The target is the Gene 59 protein of a Mycobacterium phage.

Target sequence: MGRAAKRTPGYRVQNRKHKRKPCKDCVAQGLPLTRDAKYPGPRCATHHREFKAARSSTSWETRILATYGITAEEYWAIYEFQGGRCYICQRANGKRKRLSVDHDHKTGIVRGLLCTMCNKYILGWARDCIEMLQRAIDYLRKPPAVQVIGERIAPIEADKLRSQT

Starting minibinder sequence: QDEEERKMMQEMYNQIMAEAREVLSEEELEEFRELFKQVEDYTDFMIVYLELKIPILKKRRELRKKKKKKKQ

Predicted structure:
């Protein structure tokens, strides 16, 4: 038996204009759907904390902080901002392989989360989808990470920028 | 690195200008040629490249629709 959240007197489907996905673990455990998927990721706050504690992700969190200067919380905030998918192709959702953190190699600015193909080539081997091309333009002009966490210069590039000043 | 990036940009430029020549006017081509001259880094290059790619695709779609209508 999974951990059950007790039903509350106030439980019911909230028909707000904004449609949110229910918490993944609440759905899987058959719990009342009073808690939407929230920051960070596909779970309510309760199940997110349990997931984080039950899985050791400290090496990944350490790597992205050291490489890109972002915390796990910031990563998942950008992920949610992007709709839970690669910003450009809108296909990869990071379920099998986490979306890669992208940065501008010239300025060092962290730009957002992309699948491996979009990260490597901006479009990867993408077919000529006009909507995808427009999203790539929007991405380069107004990077999602900058909108969520401000200009964050990746440490991997920071030493180069200082030595060039 | 910078040499590989420059080579890749040159190859992409040559390819997209060949694509553009098939469907855009010489006046439109010259406008984009001028935009590419102003490019200073890879990000600027990609923005202009993508801005050119979109009208190429739109024009190709229009030409396919006209060809289909003529067969009626």
């Amino acid at each position: 038996m999974g951990r059950a959240a007790k039903r509350t007197p106030g439980y019911r489907v909230q028909n707000r204009k904004h449609k949110r996905k229910p918490c993944k673990d609440c759905v899987a455990q058959g719990l009342p759907l009073t808690r939407d998927a929230k920051y960070p990721g596909p779970r309510c706050a309760t199940h997110h904390r349990e997931f984080k504690a039950a899985r050791s992700s400290t090496s990944w969190e350490t790597r992205i902080l050291a490489t890109y200067g972002i915390t796990a919380e910031e990563y998942w905030a950008i992920y949610e901002f992007q709709g839970g998918r690669c910003y450009i192709c809108q296909r990869a959702n990071g379920k099998r392989k986490r979306l890669s953190v992208d940065h501008d190699h010239k300025t060092g600015i962290v730009r957002g989360l992309l699948c491996t193909m979009c990260n490597k080539y901006i479009l990867g081997w993408a077919r000529d989808c006009i909507e995808m091309l427009q999203r790539a333009i929007d991405y380069l002009r107004k990077p999602p990470a900058v909108q969520v966490i401000g200009e964050r210069i990746a440490p991997i590039e920071a030493d180069k920028l200082r030595s060039q000043t | 690195q910078d040499e590989e990036e420059r080579k890749m940009m040159q190859e992409m430029y040559n390819q997209i200008m060949a694509e553009a020549r098939e469907v855009l006017s010489e006046e439109e081509l010259e406008e984009f040629r001028e935009l590419f001259k102003q490019v200073e880094d890879y990000t600027d290059f990609m923005i202009v490249y993508l801005e050119l790619k979109i009208p190429i695709l739109k024009k190709r779609r229009e030409l396919r629709k006209k060809k289909k209508k003529k067969k009626q």

The structures and binding effects described here, however plausible, are computed predictions and have not been measured.

## Design 1: L50M and L57K

Both edits fall in the binder's helix 3. Leu50 rests against target Leu123, Ala136 and Ile137, and Leu57 against target Asp128 and Ile130. Set against the running best, here the starting design, the variant's predicted affinity comes out behind, so the edits are dropped.

The binder has no reliable modelled position. A flexible methionine may fit the nonpolar patch less well, or a charged lysine may sit badly beside target Ile130.

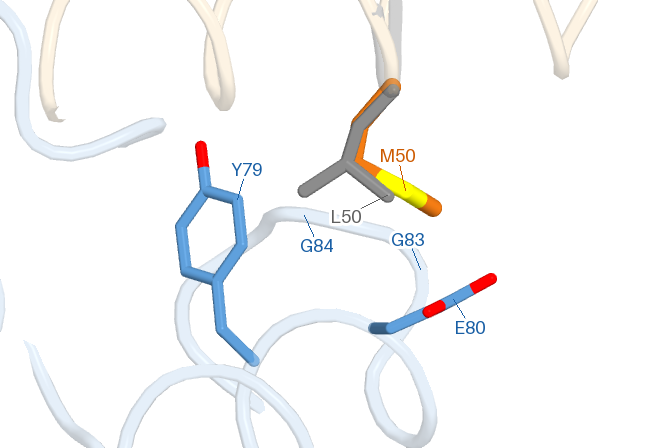
L50M near target Tyr79, Glu80, Gly83 and Gly84, with the old binder overlaid on the new pose (old side chain gray, new orange, target residues blue). The close-ups each come from a single predicted structure, whose polar contacts are dashed; the description keeps to bonds found in a majority of the models.

## Design 2: D41N and L57I

Binder Asp41, in a loop, forms a salt bridge with target Lys106, while Leu57 touches target Asp128 and Ile130. The variant is predicted to associate more readily than the running best, and both edits carry forward.

Asn41 still touches target Lys106, without the charge pairing, and Ile57 keeps both partners. Binder Tyr49 and Glu51 gain contacts with target Leu123 and Ile137, respectively, and Arg61 gains a hydrogen bond to the backbone of target Asp128. Binder Met46 loses target Ile122. Isoleucine's branching may help seat the helix, though either edit could be responsible.

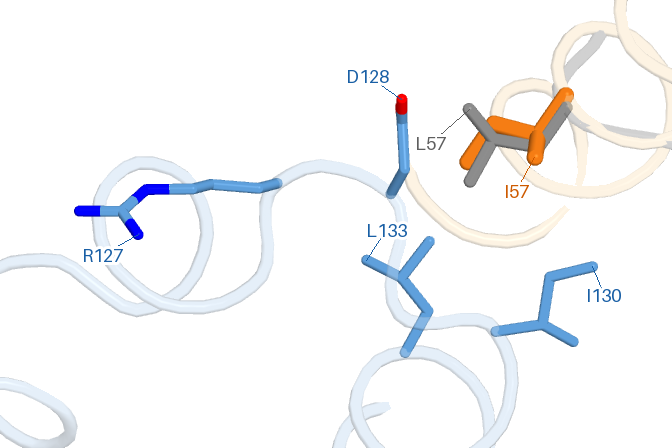
L57I with target Arg127, Asp128, Ile130 and Leu133.

## Design 3: L52N

Binder Leu52, in helix 3, has no consistent contact with the target. We'd expect this variant to bind more strongly than the running best, so L52N is kept.

Asn52 has no steady partner either, but binder Leu50 now also reaches target Leu133. The benefit is probably indirect, perhaps a small shift in how the helix sits.

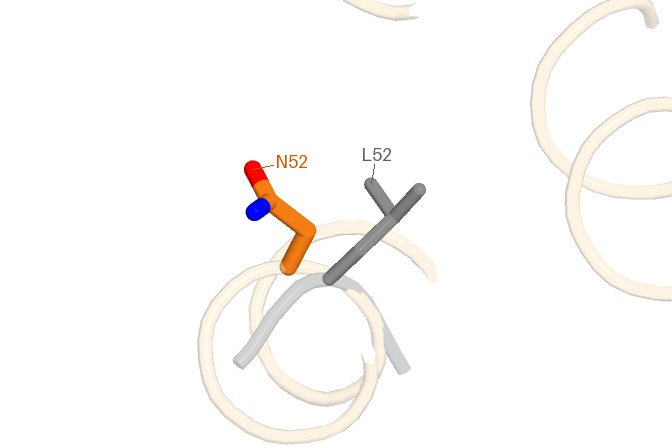
L52N, with no target residue close enough to draw.

## Design 4: P55A

Binder Pro55 lies in helix 3, without a steady target partner. The variant is expected to be about as able to bind as the running best, which stays in place.

Ala55 also stays off the target. Binder Met12, Thr43 and Lys53 gain contacts with target Leu123, Leu140 and Leu133, respectively, while Asn41, Thr43 and Leu50 lose target Lys106, Arg111 and Leu133. Alanine usually suits a helix better than proline, but these exchanges may cancel out.

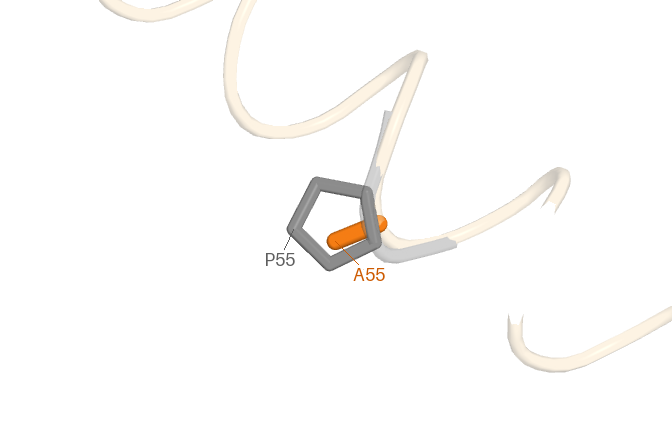
P55A, with no target residue in drawing range.

## Design 5: A18K and K70G

Neither binder Ala18, in helix 1, nor Lys70, late in helix 3, steadily touches the target. Predicted binding versus the running best: about equivalent. Neither edit is kept.

The new residues also lack steady partners. Binder Glu4 gains a hydrogen bond to target Tyr121, Ile54 trades target Ile130 for Gln134, and Asn41 loses target Lys106. Binder Glu19 approaches target Asp128, a meeting of negative charges that may offset any gain.

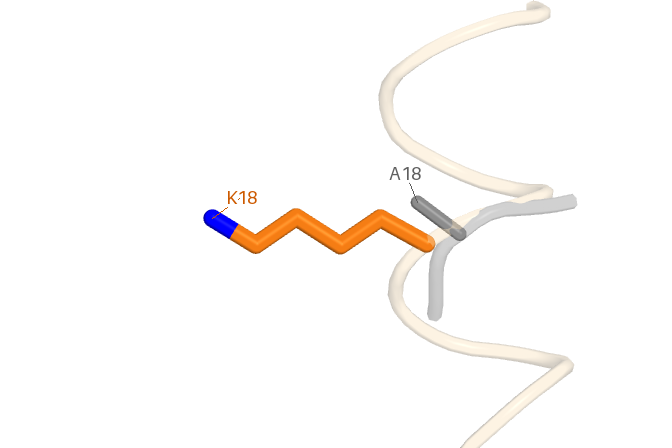
A18K, with no target residue near enough to show.

## Design 6: Y49I and K53M

In helix 3, binder Tyr49 leans on target Leu123, and Lys53 forms a salt bridge with target Asp128. The variant is modelled as binding far less tightly than the running best and is dropped.

No dependable pose emerges. The edits remove both an aromatic ring and a positive charge, and either loss could matter.

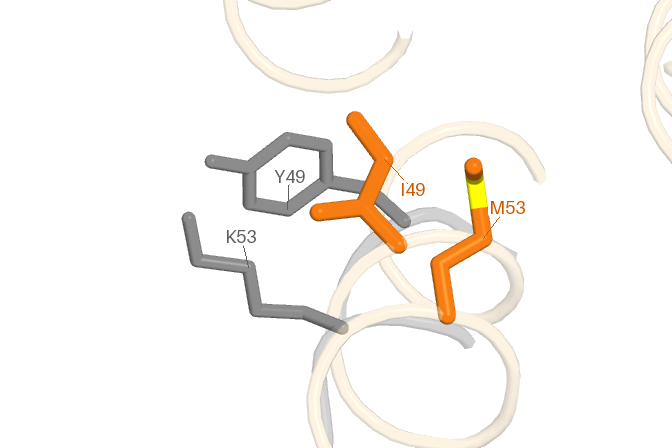
K53M and Y49I, with the old binder overlaid and no target residue in range.

## Design 7: L50I and R61W

Binder Leu50 nestles among target Leu123, Leu133, Ala136 and Ile137. Farther along helix 3, Arg61 hydrogen-bonds to the backbone of target Asp128. The variant's predicted affinity comes out far behind the running best's, and neither edit is kept.

The binder cannot be placed with confidence. Isoleucine branches closer to the backbone than leucine and may fit poorly here, while tryptophan is unlikely to reproduce arginine's flexible reach.

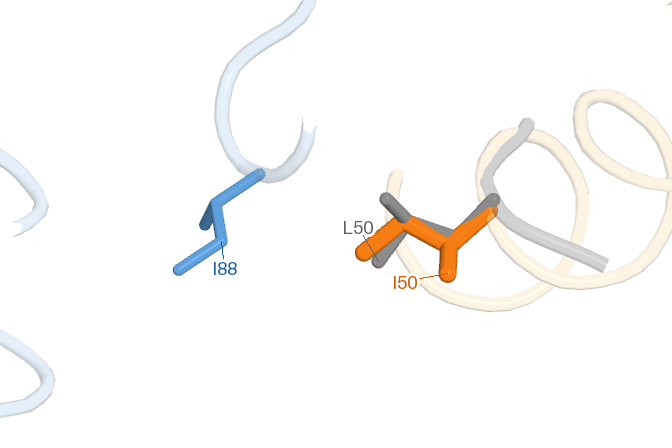
L50I near target Ile88, with the old binder overlaid.

## Design 8: I54Y and I57F

On helix 3, binder Ile54 touches target Ile130 and Leu133, and Ile57 touches target Asp128 and Ile130. The variant is predicted to associate far less readily than the running best and is set aside.

Its new contacts are uncertain. Two aromatic rings may be too bulky for the space around target Ile130.

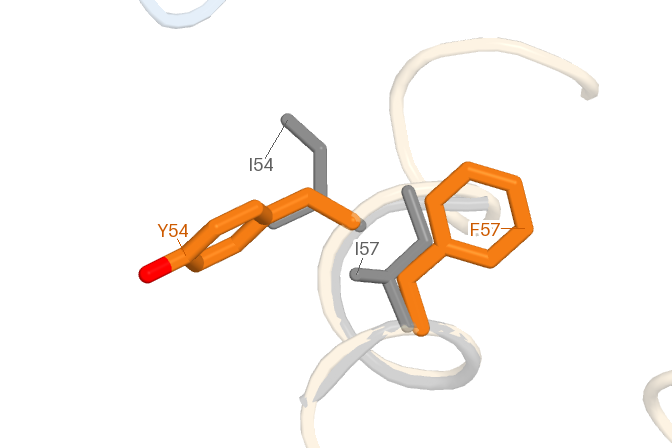
I54Y and I57F, with the old binder overlaid and no target residue nearby.

## Design 9: L50I and K58V

Binder Leu50 occupies the target's nonpolar patch, and Lys58, also in helix 3, lies against target Ile130. We'd expect much weaker binding than the running best's, so both edits are dropped.

There is no trustworthy pose to inspect. Sharing L50I with design 7 casts suspicion on that edit, but valine may also be too short to replace lysine's long carbon chain.

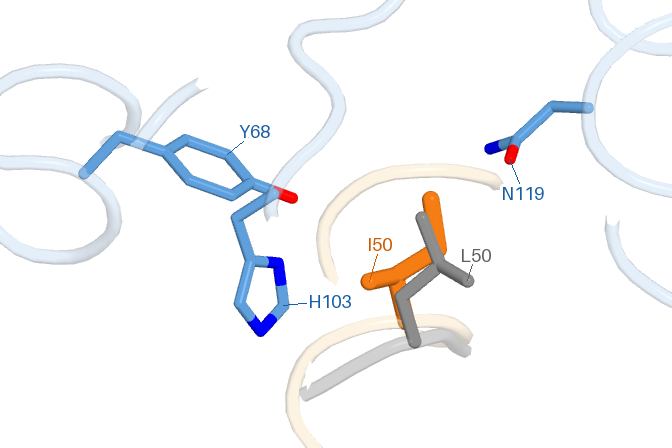
L50I near target Tyr68, His103 and Asn119, with the old binder overlaid.

## Design 10: N41Y and I54W

Binder Asn41 touches target Lys106 from the loop, and Ile54 meets target Ile130 and Leu133. The edits are predicted to leave the binder far less able to bind than the running best, and neither is kept.

The modelled placement is unreliable. As in design 8, a large ring at position 54 may crowd the interface, although N41Y could contribute.

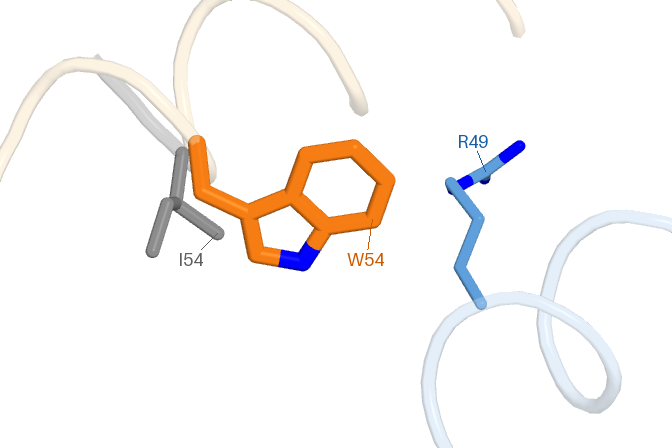
I54W near target Arg49, with the old binder overlaid.

## Design 11: N41D and K58W

Binder Asn41 contacts target Lys106, and Lys58 contacts target Ile130. Predicted binding versus the running best: far weaker. The edits are discarded.

No clear binding arrangement appears. Asp41 formed a salt bridge in the starting design, so the bulky tryptophan is the likelier cause, though it is not tested alone.

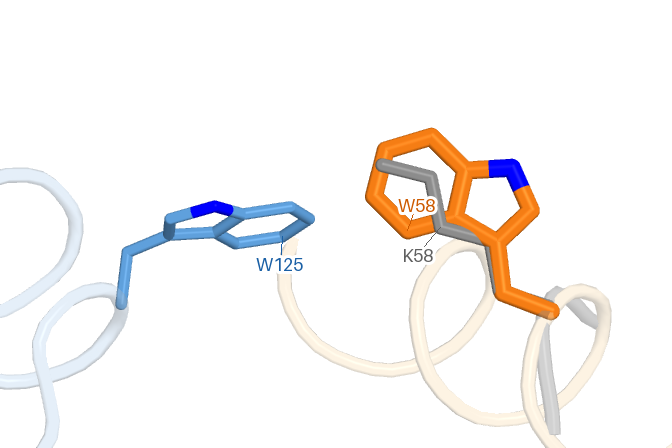
K58W near target Trp125, with the old binder overlaid.

## Design 12: Y49M and R61F

Binder Tyr49 rests on target Leu123, and Arg61 bonds to the backbone of target Asp128. The modelled complex holds together far less tightly than with the running best, which stays.

The new contacts cannot be assigned reliably. Phenylalanine's side chain cannot donate a hydrogen bond, and methionine lacks tyrosine's flat face, so both edits are plausible causes.

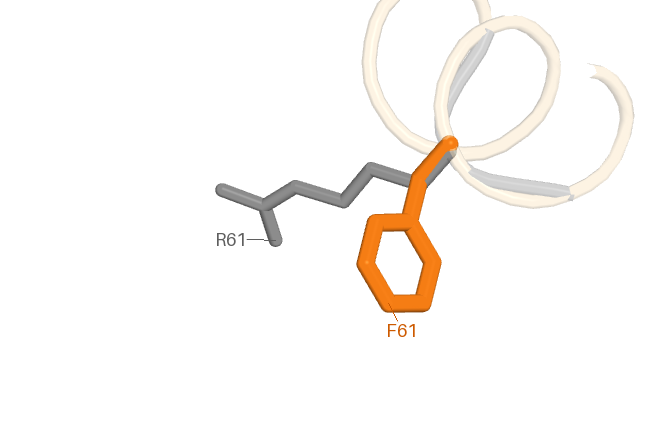
R61F, with the old binder overlaid and no target residue in range.

## Design 13: N41Q and L50F

Binder Asn41 sits beside target Lys106, and Leu50 among target Leu123, Leu133, Ala136 and Ile137. The computed affinity comes out far behind the running best's, and the variant is dropped.

The binder finds no convincing position. Methionine, isoleucine and now phenylalanine at position 50 all accompany losses. This suggests a site suited to leucine's shape, although each came with a second edit.

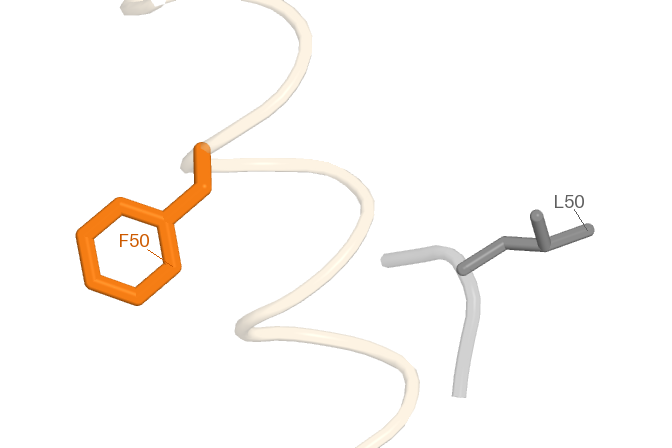
L50F, with the old binder overlaid and no target residue nearby.

## Design 14: E51Y and R61H

In helix 3, binder Glu51 touches target Ile137 and forms a salt bridge with target Arg141, while Arg61 bonds to target Asp128's backbone. The variant is predicted to associate much less readily than the running best and is not kept.

Its pose is uncertain. Tyrosine gives up the charge pairing, and histidine may be too short to reach the target backbone.

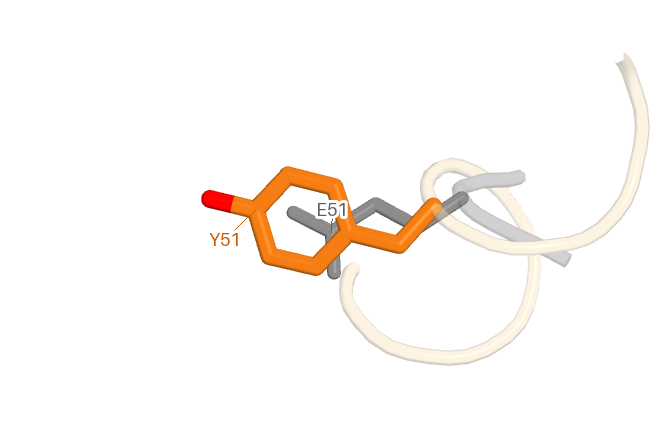
E51Y, with the old binder overlaid and no target residue close enough to draw.

## Design 15: N41W and T43E

Binder Asn41 touches target Lys106, and Thr43, early in helix 3, hydrogen-bonds to target Asp104 and Arg111. We'd expect binding about on par with the running best's, so the edits are not adopted.

Trp41 keeps the contact with target Lys106. Glu43 loses threonine's bonds but touches target Asp104 and His105, hydrogen-bonding to the latter's backbone. Binder Met12 also gains target Leu123. Repulsion may offset these gains, since binder Glu43 and Glu19 lie near target Asp104 and Asp128, respectively.

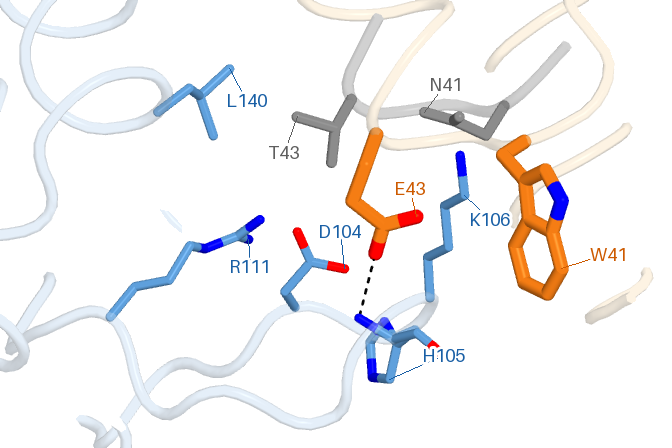
T43E and N41W with target Asp104, His105, Lys106, Arg111 and Leu140.

## Design 16: A18K and D44E

Binder Ala18, in helix 1, and Asp44, in helix 3, have no regular target partners. The edits are predicted to leave the binder slightly better able to bind than the running best, and both carry forward.

Neither new residue gains a steady contact, so the contacts do not explain the small improvement. Glutamate generally favors helices more than aspartate does, which may help, but neither edit is tested alone.

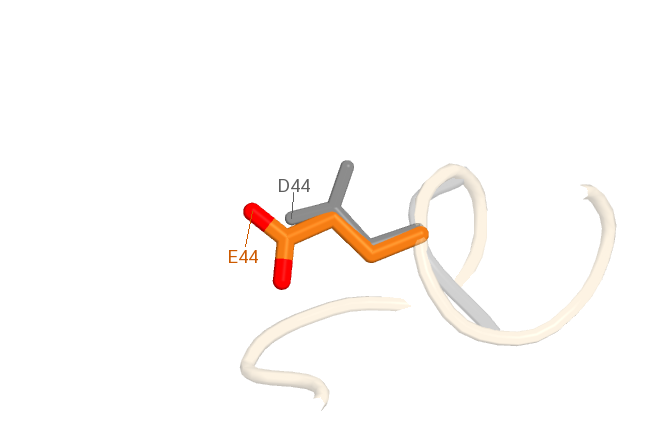
D44E, with no target residue in drawing range.

## Design 17: R61F

Binder Arg61 reaches from helix 3 to hydrogen-bond with the backbone of target Asp128. Predicted binding versus the running best: far weaker. The edit is dropped.

No reliable pose remains. This edit stands alone, so replacing Arg61 with phenylalanine is enough for a large predicted loss. The missing hydrogen bond or positive charge is the likely reason, and may also contribute in designs 7, 12 and 14.

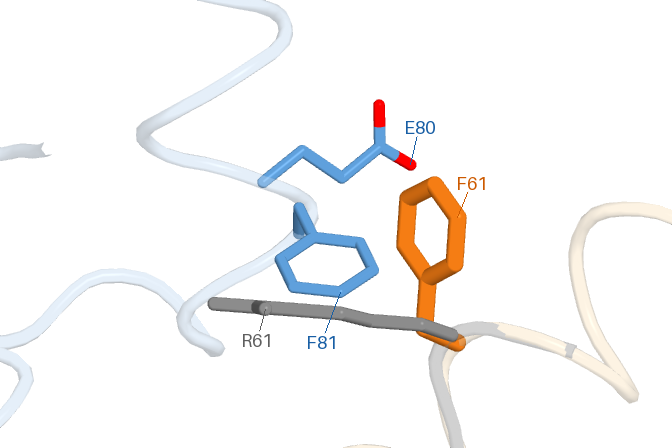
R61F near target Glu80 and Phe81, with the old binder overlaid.

## Design 18: E40K and K67G

Binder Glu40, in the loop, only grazes target Lys106, and binder Lys67, in helix 3, has no steady partner. The variant is modelled as binding less tightly than the running best and is not kept.

Neither new residue holds a target contact. Binder Gln1 gains a hydrogen bond to target His105, but Thr43 loses its bond to target Arg111, and Tyr49 leaves target Leu123. A positive charge near target Lys106 may be unfavorable, or glycine may loosen the helix.

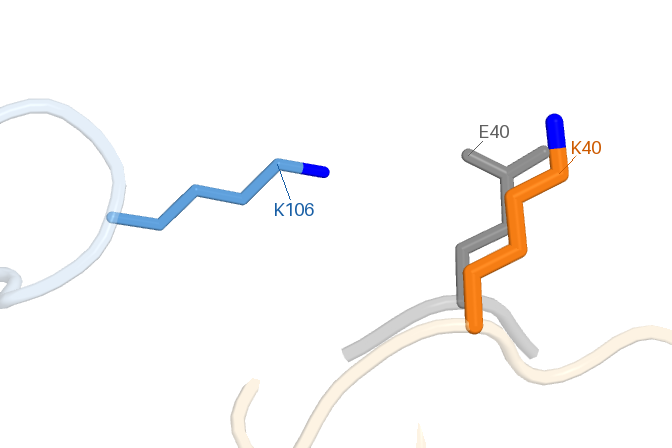
E40K with target Lys106.

## Design 19: I57R

Binder Ile57, in helix 3, lies against target Asp128 and Ile130. The variant's predicted affinity comes out far behind the running best's, so isoleucine stays.

The binder has no dependable placement. Although arginine could in principle pair with target Asp128, compact nonpolar packing against target Ile130 seems to matter more. That reading also fits the lysine in design 1 and the phenylalanine in design 8.

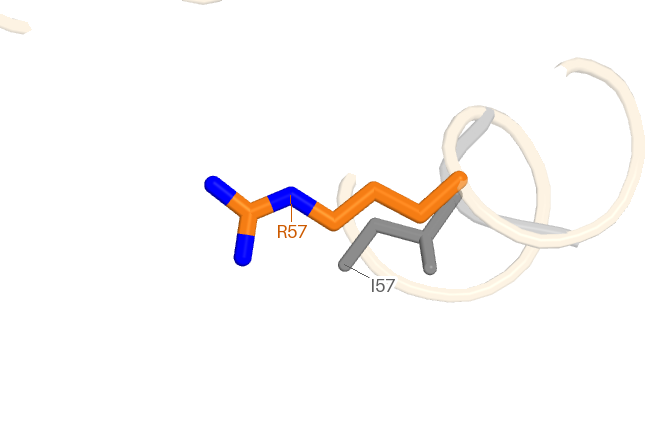
I57R, with the old binder overlaid and no target residue nearby.

## The overall best

Design 16 is the overall best, carrying A18K, D41N, D44E, L52N and L57I. It is predicted to bind far better than the starting design, with moderate confidence in the modelled interface.

Final sequence: QDEEERKMMQEMYNQIMKEAREVLSEEELEEFRELFKQVENYTEFMIVYLENKIPIIKKRRELRKKKKKKKQ

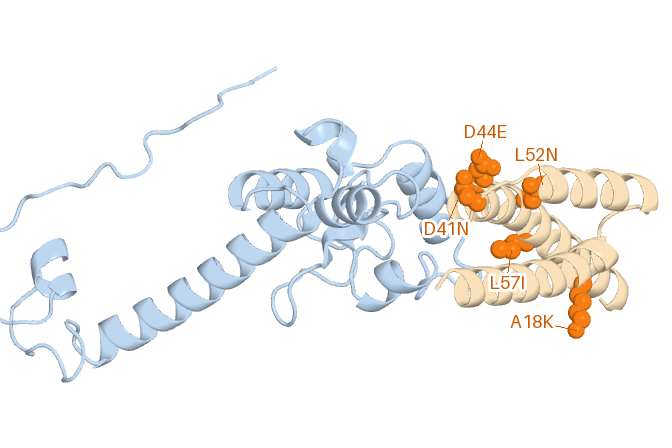
The whole final complex, with the target pale blue, the binder pale orange and side chains that differ from the start as orange spheres.

## What this target wants

The predictions favor a helix that lays medium-sized nonpolar side chains along the target's hydrophobic surface. Binder Leu50 sits centrally, among target Leu123, Leu133, Ala136 and Ile137, while Ile54, Ile57 and Lys58 gather around target Ile130. Binder Met46 and Tyr49 cover target Leu123, Ile47 meets target Leu140 and Arg141, and Met8 reaches from helix 1 to target Tyr121.

Around this core, the predictions favor matched polar groups. Binder Glu51 pairs with target Arg141, Lys53 pairs with target Asp128, and Arg61 bonds to that aspartate's backbone. Binder positions 41 and 43, facing target Lys106 and Arg111, appear more tolerant, and edits away from the interface, such as L52N, can help.

The clearest things to avoid, each tested alone, are arginine at binder position 57 and phenylalanine at 61. Paired edits also argue, less directly, against replacing Leu50 or Tyr49, placing large rings at 54, 57 or 58, and removing the charges at 51 and 53.